An arginine on one helix of the target, an acyl carrier protein from Alphaproteobacteria, is touched by both chains of the starting antibody Fv. No assay stands behind anything here: structures and binding outcomes are all computed.

Target: MDDEQFEKLVKVIRRTFAQPQLEISRHTTAADVPGWDSLSNLFLIMEIEASFGVSLSADELAQLPDMGALGDFIGSREPQ

Starting Fv: VH: EVQLVQSGAEVKKPGESLRISCKGSGYLFLGLWVEWVRQMPGKGLEWMGDIKIYREATTYSPSFQGHVTISADKSISTAYLQWSSLKASDTAMYYCARTSPRMFQTIAYWGQGTLVTVSS VL: DIVMTQTPLSLPVTPGEPASISCKSSQSLYDKAFKKNFLTWYLQKPGQSPQLLIYWASNRFSGVPDRFSGSGSGTDFTLKISRVEAEDVGVYYCQNGNEYPYTFGQGTKLEIK

Structure prediction before any mutation:
């Protein structure tokens, strides 16, 4: 996932968790994001699917260690 | 499809307090942003602020900061707009509205409005 | 704050004729990451709540007739109605969705003359 697409993911995460100033890098983990729990995880999946036009299951998201891995996963599934 | 139902019209006097409500349905509503919009009689739309109910995170327009309180009760999927002391100039129609995941940062669906009349 | 300026403020139109409404923002509404302009158009018919017409500057909302079209980018946006019908009367608003506060334009009142 290139830097412009990653910035899109960052904006989706900030909006989903209501953290407009949160610093997010490719190394950021779920634990680094305040308010990430099982229900907000579902909200993030919905926003990612809608914003990127991809499918993402809760089990798939749980196996991704950081936002960089999430970005690469989205990029591998995004239609071009 | 989430429908928004607002509380009924209010007739109040200056200095009285008021809380009006905006109720959605379903747990997915908690993940959306709820926006409050004022329309004074014969005037245009004014964005007041919003809330993400699950996070209870609020943002206010500078014009409304300190003049109203936006809050929520996530256990009943409800957002609130509240005044501690109403003024005659608060007489207006108040809309709640909500976003949609499919239309990033877009107000998509509007409630029916709550008319607030403040007169002495 | 982003200032949204609509012109004209009043728009009398003969049925069957086209109409055009301008909305200008004081800052760009284009987002490079999303590759979208976060500009929204609404119609408020007499006595009704506002209803969504166009989102992301040019996307018609579900159920909106194709005689409505949105265009523009950056700071200059236009809503066009190719053939005005009697049901199109009301006040049209543009709104900034790019950054807080999400300000509205002043409104354009479309009337049948």
């Amino acid at each position: 996932m290139d830097d412009e697409q990653f910035e899109k993911l960052v904006k989706v995460i900030r909006r989903t968790f209501a953290q407009p100033q949160l610093e997010i890098s490719r190394h950021t983990t779920a634990a680094d994001v305040p308010g990430w729990d099982s229900l907000s995880n579902l909200f993030l999946i919905m926003e990612i699917e809608a914003s990127f036009g991809v499918s993402l299951s809760a089990d798939e998201l749980a196996q991704l260690p950081d936002m960089g891995a999430l970005g690469d996963f989205i990029g591998s599934r995004e239609p071009q | 499809e989430v429908q928004l139902v607002q509380s009924g019209a209010e007739v109040k006097k200056p200095g009285e307090s008021l809380r009006i409500s905006c109720k959605g349905s379903g747990y997915l509503f908690l993940g959306l942003w709820v926006e409050w919009v004022r329309q004074m009689p014969g005037k245009g739309l004014e964005w007041m602020g919003d809330i993400k109910i699950y996070r209870e995170a609020t943002t206010y327009s500078p014009s409304f900061q300190g003049h109203v309180t936006i809050s929520a009760d996530k256990s009943i999927s409800t957002a609130y707009l509240q005044w501690s002391s109403l003024k005659a100039s608060d007489t207006a129609m108040y809309y709640c509205a909500r976003t949609s995941p499919r239309m990033f940062q877009t107000i998509a669906y509007w409630g029916q409005g709550t008319l607030v009349t403040v007169s002495s | 704050d982003i200032v949204m300026t609509q012109t004209p403020l009043s728009l009398p139109v003969t049925p069957g004729e086209p109409a055009s409404i301008s909305c200008k923002s004081s800052q760009s509404l284009y987002d490079k990451a999303f590759k979208k302009n976060f500009l929204t158009w609404y119609l408020q018919k007499p006595g009704q709540s506002p209803q969504l017409l166009i989102y992301w500057a040019s996307n018609r909302f579900s159920g909106v007739p194709d005689r409505f079209s949105g265009s523009g980018s950056g700071t200059d946006f236009t809503l066009k109605i190719s053939r005005v019908e009697a049901e199109d009367v009301g006040v049209y608003y543009c709104q900034n969705g790019n950054e807080y506060p999400y300000t509205f334009g002043q409104g354009t009142k479309l009337e049948i003359k």

That arginine is R15. Lysines lie beside it, and farther along are D37 and a hydrophobic patch of L39, F43 and M46. Binder residues are marked HC (heavy chain) or LC (light chain), and unmarked residues are the target's. Numbering is sequential along each chain. Each mutant is made from the incumbent, the best design so far.

## Mutant 1

Once HC Y54L is made, the binder is predicted to grip the target far more loosely than the starting design does. The CDR-H2 tyrosine hydrogen-bonds to D37 and lies against L39 and F43. Leucine keeps L39 and reaches S40, but loses D37 and F43, while neighbouring HC R55 moves its backbone bond from F17 to G35. Losing both the ring and its polar tip probably matters in this setting. The starting design stays.

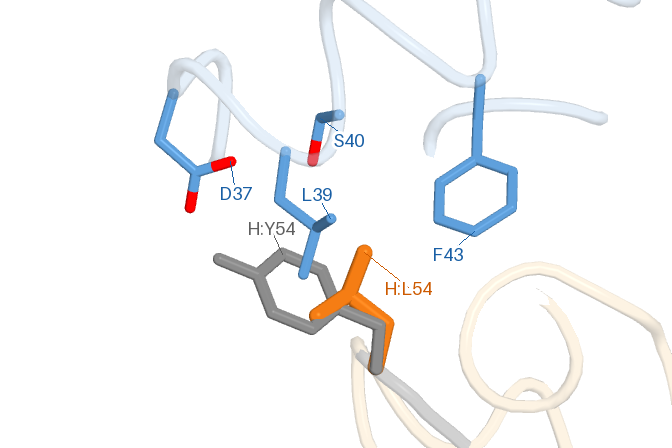
HC Y54L near D37, L39, S40 and F43, with the old side chain gray, the new one orange and target residues blue. Here and below, any dashes link polar atoms that lie close in one sampled model; a bond that most other predictions lack is treated as absent in the text.

## Mutant 2

Carrying HC L32Q/Y54H and LC Y102W, the binder is probably stronger, by prediction, and becomes the incumbent. HC H54 keeps the D37 bond and the L39 and F43 contacts, and adds S40; a small polar ring seems to suit this mixed surface. HC Q32 grazes E47, where leucine had no stable partner. LC W102 gives up the tyrosine's hydrogen bond to R15. No single swap can claim the gain.

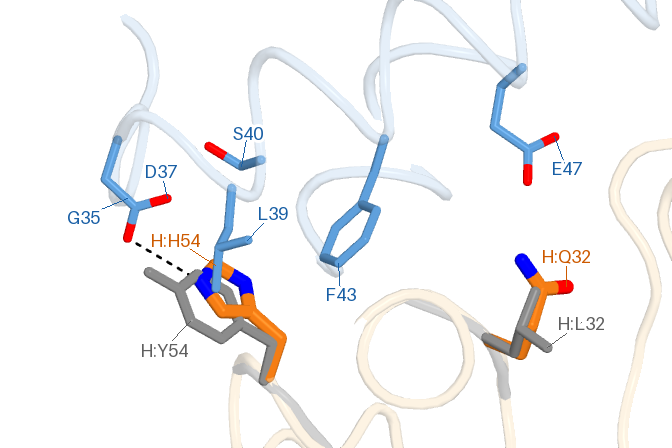
HC Y54H and HC L32Q with G35, D37, L39, S40, F43 and E47.

## Mutant 3

The HC G31V plus LC K32R mutant is built from the incumbent. Toward the target, it is computed to be much the weaker binder, and is discarded. Both swaps add contact: valine settles against F43, and arginine forms a salt bridge with E4. But HC H54 loses F43 and LC A33 loses K11, so the new contacts may displace more useful ones.

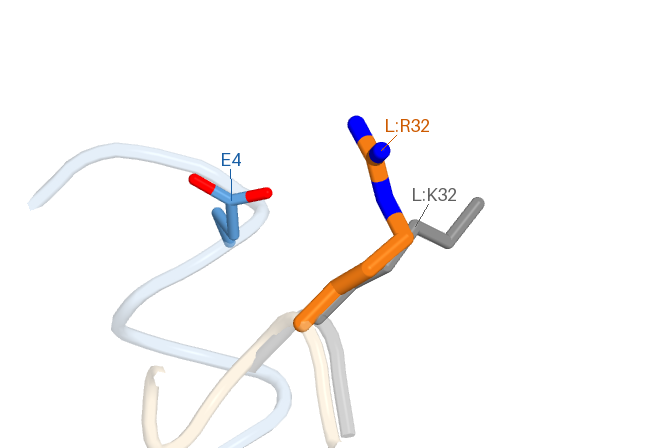
LC K32R beside E4.

## Mutant 4

Following HC F104V, the binder is expected to bind far more weakly, so the incumbent stands. The CDR-H3 phenylalanine rests against V12 and R15, whereas valine reaches neither and only skims S51. LC D31 also loses its nonpolar contact with K11. A flat ring can cover both a hydrophobic side chain and the long stem of an arginine, and valine is probably too short for that.

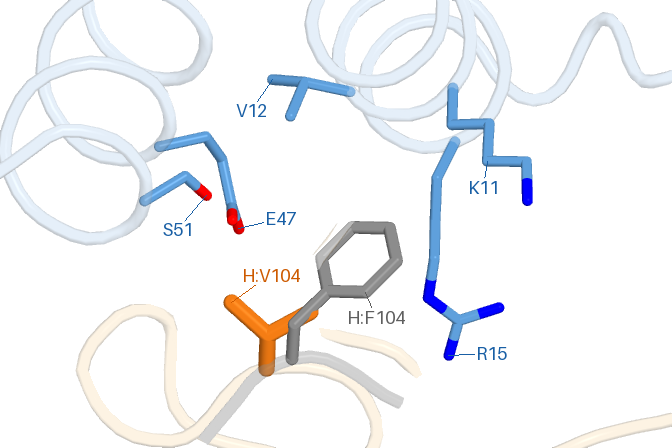
HC F104V with K11, V12, R15, E47 and S51.

## Mutant 5

The HC R55E mutant brings no predicted gain or loss, and is not kept. Arginine hydrogen-bonds to the F17 backbone and touches A18 and G35. Glutamate forgoes the bond but lies along F17 and A18, and the salt bridge from LC K35 to E4 also lapses. Since charge reversal is tolerated, this position seems not to need a positive charge.

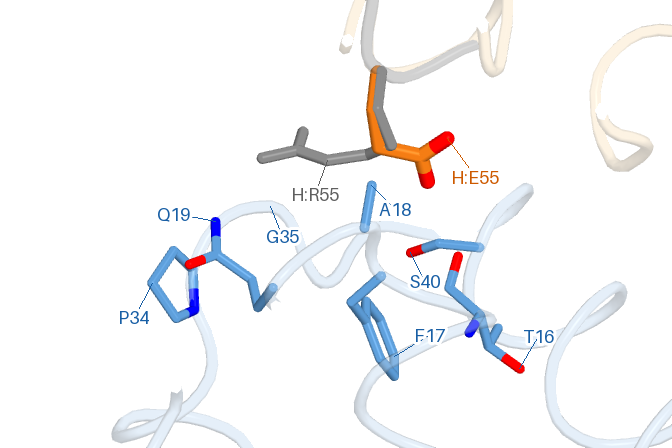
HC R55E with T16, F17, A18, Q19, P34, G35 and S40.

## Mutant 6

Once HC R102E is made, the binder is modelled as gripping the target more tightly, and this becomes the incumbent. Both the old and new CDR-H3 side chains only brush A50, and nothing else at the interface changes. The gain belongs to this swap, but the contacts do not explain it.

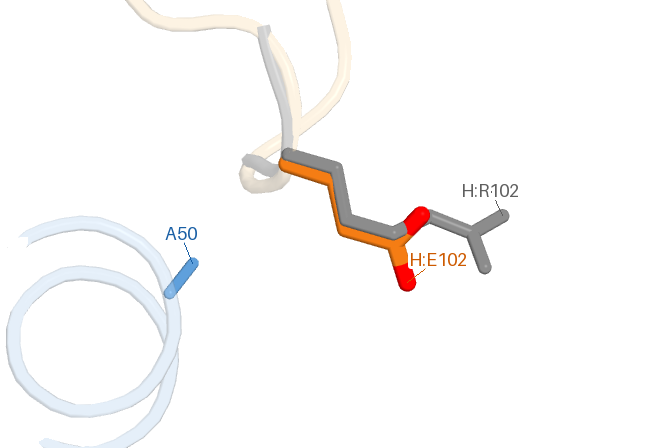
HC R102E beside A50.

## Mutant 7

Carrying HC H54L/R55F/S100Q, the binder is predicted to be about level with the incumbent, which stays. HC L54 loses the D37 bond but holds L39, S40 and F43. HC F55 trades its backbone bond for ring contacts with F17, G35 and S40, and HC position 100 stays clear of the target. HC W33 and HC K52 gain bonds to the R15 backbone. These gains may offset the loss of D37, which would explain why leucine fares better here than in mutant 1.

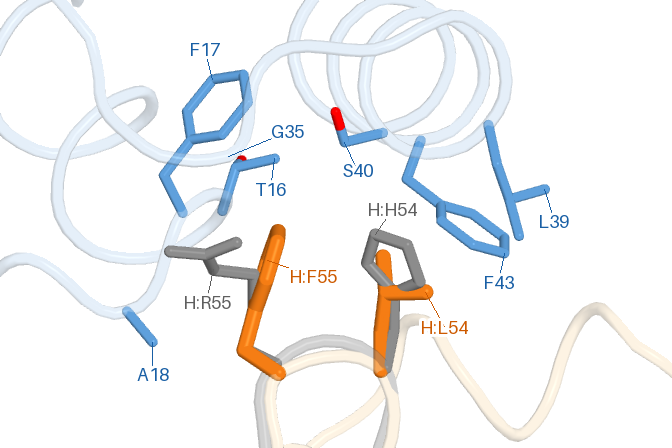
HC R55F and HC H54L with T16, F17, A18, G35, L39, S40 and F43.

## Mutant 8

The HC R55F/F104Y mutant is computed to be the stronger binder, and takes over as the incumbent. HC F55 again covers F17, G35 and S40, this time with HC H54 still bonded to D37. HC Y104 preserves the ring contacts with V12 and R15, with no new hydrogen bond from its hydroxyl. HC K52 gains a bond to the R15 backbone, and HC Y27 regains L39. Rings plausibly suit both spots, though neither swap is tested alone.

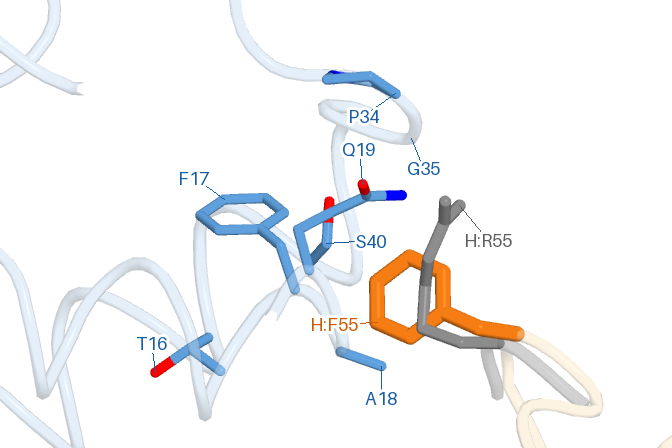
HC R55F with T16, F17, A18, Q19, P34, G35 and S40.

## Mutant 9

Following HC L30Y/F55R/E102D, predicted binding is far weaker, and the swaps are dropped. HC Y30 leans on L39, which leucine only grazed, while HC Y27 loses that contact. HC R55 bonds to the F17 and P34 backbones but leaves S40. HC D102 brushes A50 as glutamate did. Competition for L39 or loss of the phenylalanine could be responsible, but the three swaps cannot be separated.

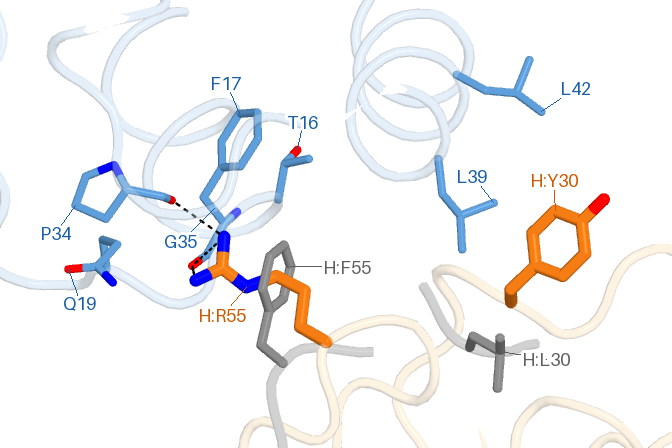
HC F55R and HC L30Y with T16, F17, Q19, P34, G35, L39 and L42.

## Mutant 10

The mutant with HC Y104W and LC F34Y/Y100I is a drop, predicted to bind worse. Tryptophan keeps V12 and R15 and adds K11. LC Y34 gains a hydrogen bond to S51 but lets go of V12. LC I100 loses the tyrosine's bond to R15, and a bond that HC Q32 makes to E47 in the incumbent also disappears. Loosening the light chain's hold on V12 and R15 may outweigh the additions.

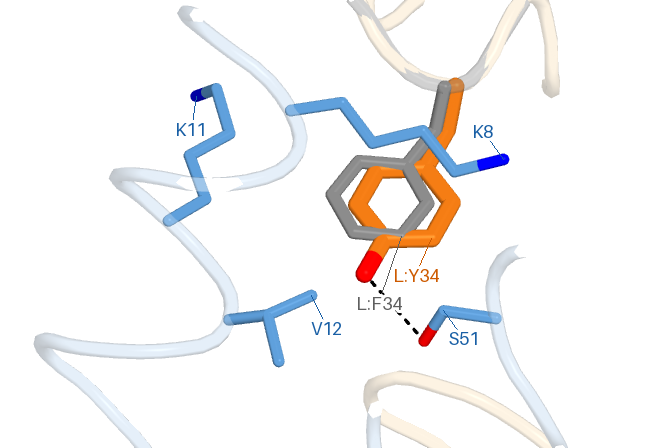
LC F34Y with K8, K11, V12 and S51.

## Mutant 11

Once HC Q32L is made, the binder is expected to grip about as tightly as the incumbent, which is retained. Restoring the original leucine exchanges the E47 hydrogen bond for a glancing contact with M46. That bond apparently contributes little, perhaps because water satisfies these polar groups nearly as well.

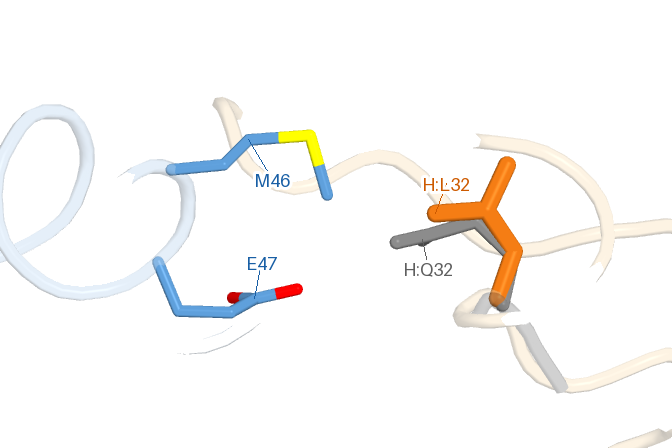
HC Q32L with M46 and E47.

## Mutant 12

Carrying HC G31S/Q32E/F55R, the binder is weaker in the prediction, and is set aside. Serine contacts F43, while HC E32 puts a negative charge next to E47, replacing a hydrogen bond with likely repulsion. HC R55 bonds to the F17 and G35 backbones, but HC H54 loses its bond to D37 and HC K52 its bond to R15. Any of the three swaps could contribute.

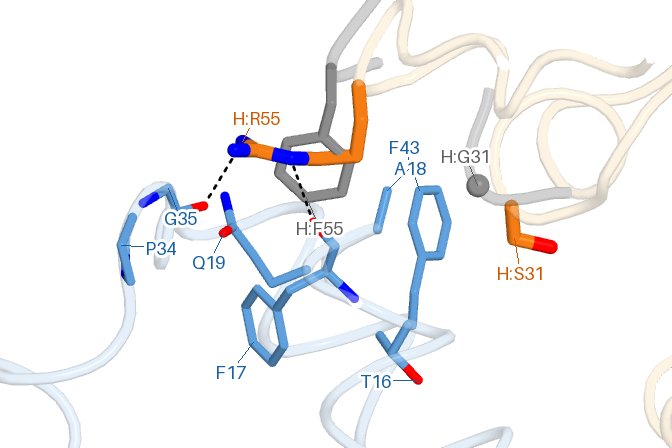
HC F55R and HC G31S with T16, F17, A18, Q19, P34, G35 and F43.

## Mutant 13

The mutant with HC F55M/Y104M and LC A33F is modelled as much the weaker binder, so the incumbent remains. HC M55 keeps F17 and G35, trading S40 for A18. HC M104 keeps R15 but loses V12, and HC Q105 comes off R15. The bulkier LC F33 exchanges K8 for E4, and the salt bridge from LC D31 to K11 breaks. As in mutant 4, losing the ring at HC 104 is a plausible cause, though here it is not isolated.

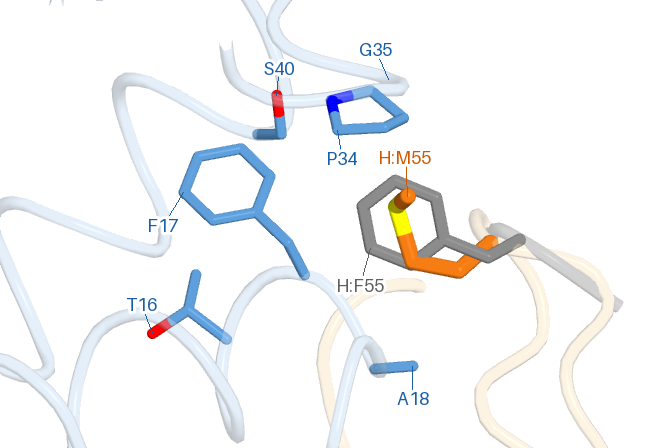
HC F55M with T16, F17, A18, P34, G35 and S40.

## Mutant 14

Following HC G31R and LC K35L, the binder is predicted to bind more weakly, and neither swap is kept. Arginine stretches across F43 and M46, but HC Y27 loses L39, HC Q32 its E47 bond and HC K52 its R15 bond. LC L35 forfeits the salt bridge to E4. That bridge lapsed without net cost in mutant 5, so crowding in CDR-H1 may be the likelier cause.

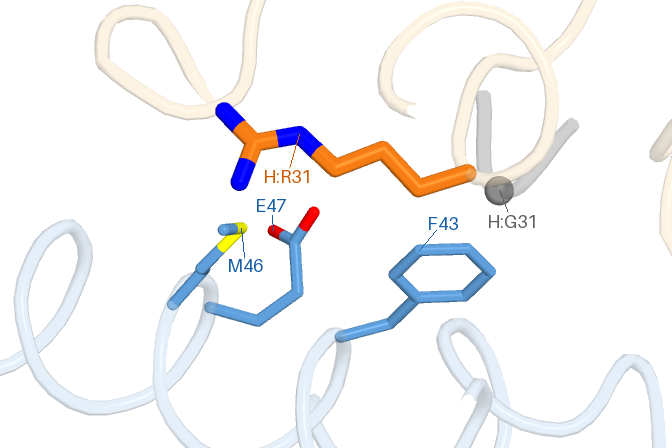
HC G31R with F43, M46 and E47.

## Mutant 15

The HC G31V mutant is a drop, with worse computed binding. Valine meets L39 and F43, where glycine only skimmed F43. As in mutant 3, HC Q32 moves onto F43 and HC H54 comes off it. With the swap now isolated, the inference is that glycine leaves room, or allows a backbone shape, that the neighbouring residues need.

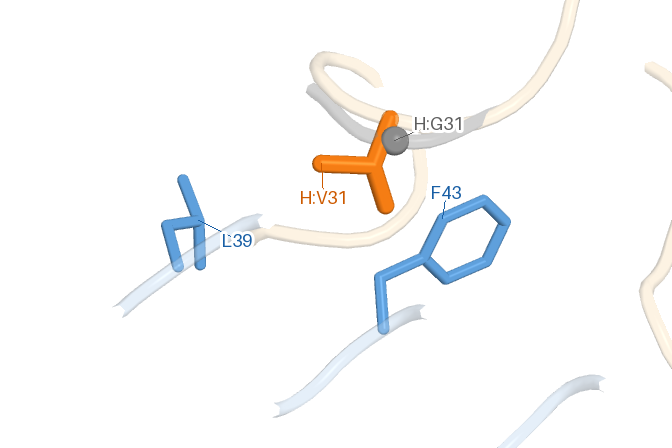
HC G31V with L39 and F43.

## The resulting design

The best design is mutant 8, which carries HC L32Q/Y54H/R55F/R102E/F104Y and LC Y102W. It is predicted to bind far better than the start, and its modelled interface is confident.

Final Fv: VH: EVQLVQSGAEVKKPGESLRISCKGSGYLFLGQWVEWVRQMPGKGLEWMGDIKIHFEATTYSPSFQGHVTISADKSISTAYLQWSSLKASDTAMYYCARTSPEMYQTIAYWGQGTLVTVSS VL: DIVMTQTPLSLPVTPGEPASISCKSSQSLYDKAFKKNFLTWYLQKPGQSPQLLIYWASNRFSGVPDRFSGSGSGTDFTLKISRVEAEDVGVYYCQNGNEYPWTFGQGTKLEIK

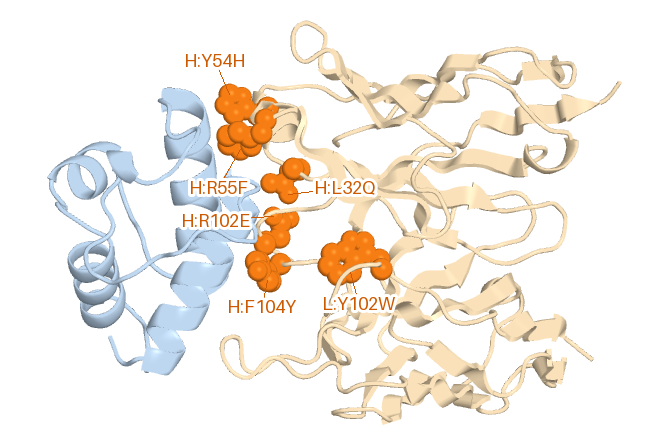
The final complex, with the target pale blue, the binder pale orange and side chains that differ from the start as orange spheres.

## What the target wants

Around V12 and R15, the predictions favor an aromatic ring at HC 104, either phenylalanine or tyrosine. HC W33, HC K52, HC Q105 and LC Y100 surround R15 in support. LC D31 pairs with K11, and LC A33 and LC F34 lie along K8 and K11, although none of these supporting residues is tested alone.

At D37, L39 and F43, they favor a ring that can hydrogen-bond at HC 54, with histidine in the best design; leucine breaks even only alongside other swaps. Phenylalanine at HC 55 fits against F17 and G35, where a positive charge appears unnecessary. Glutamate is favored over arginine at HC 102, for reasons the contacts do not reveal, and HC 32 accepts glutamine or leucine.

The predictions argue against a short side chain at HC 104 and against replacing HC G31, since every mutant that does so fares worse. More tentatively, they disfavor an acid facing E47, and added bulk that wins a contact by displacing a neighbour.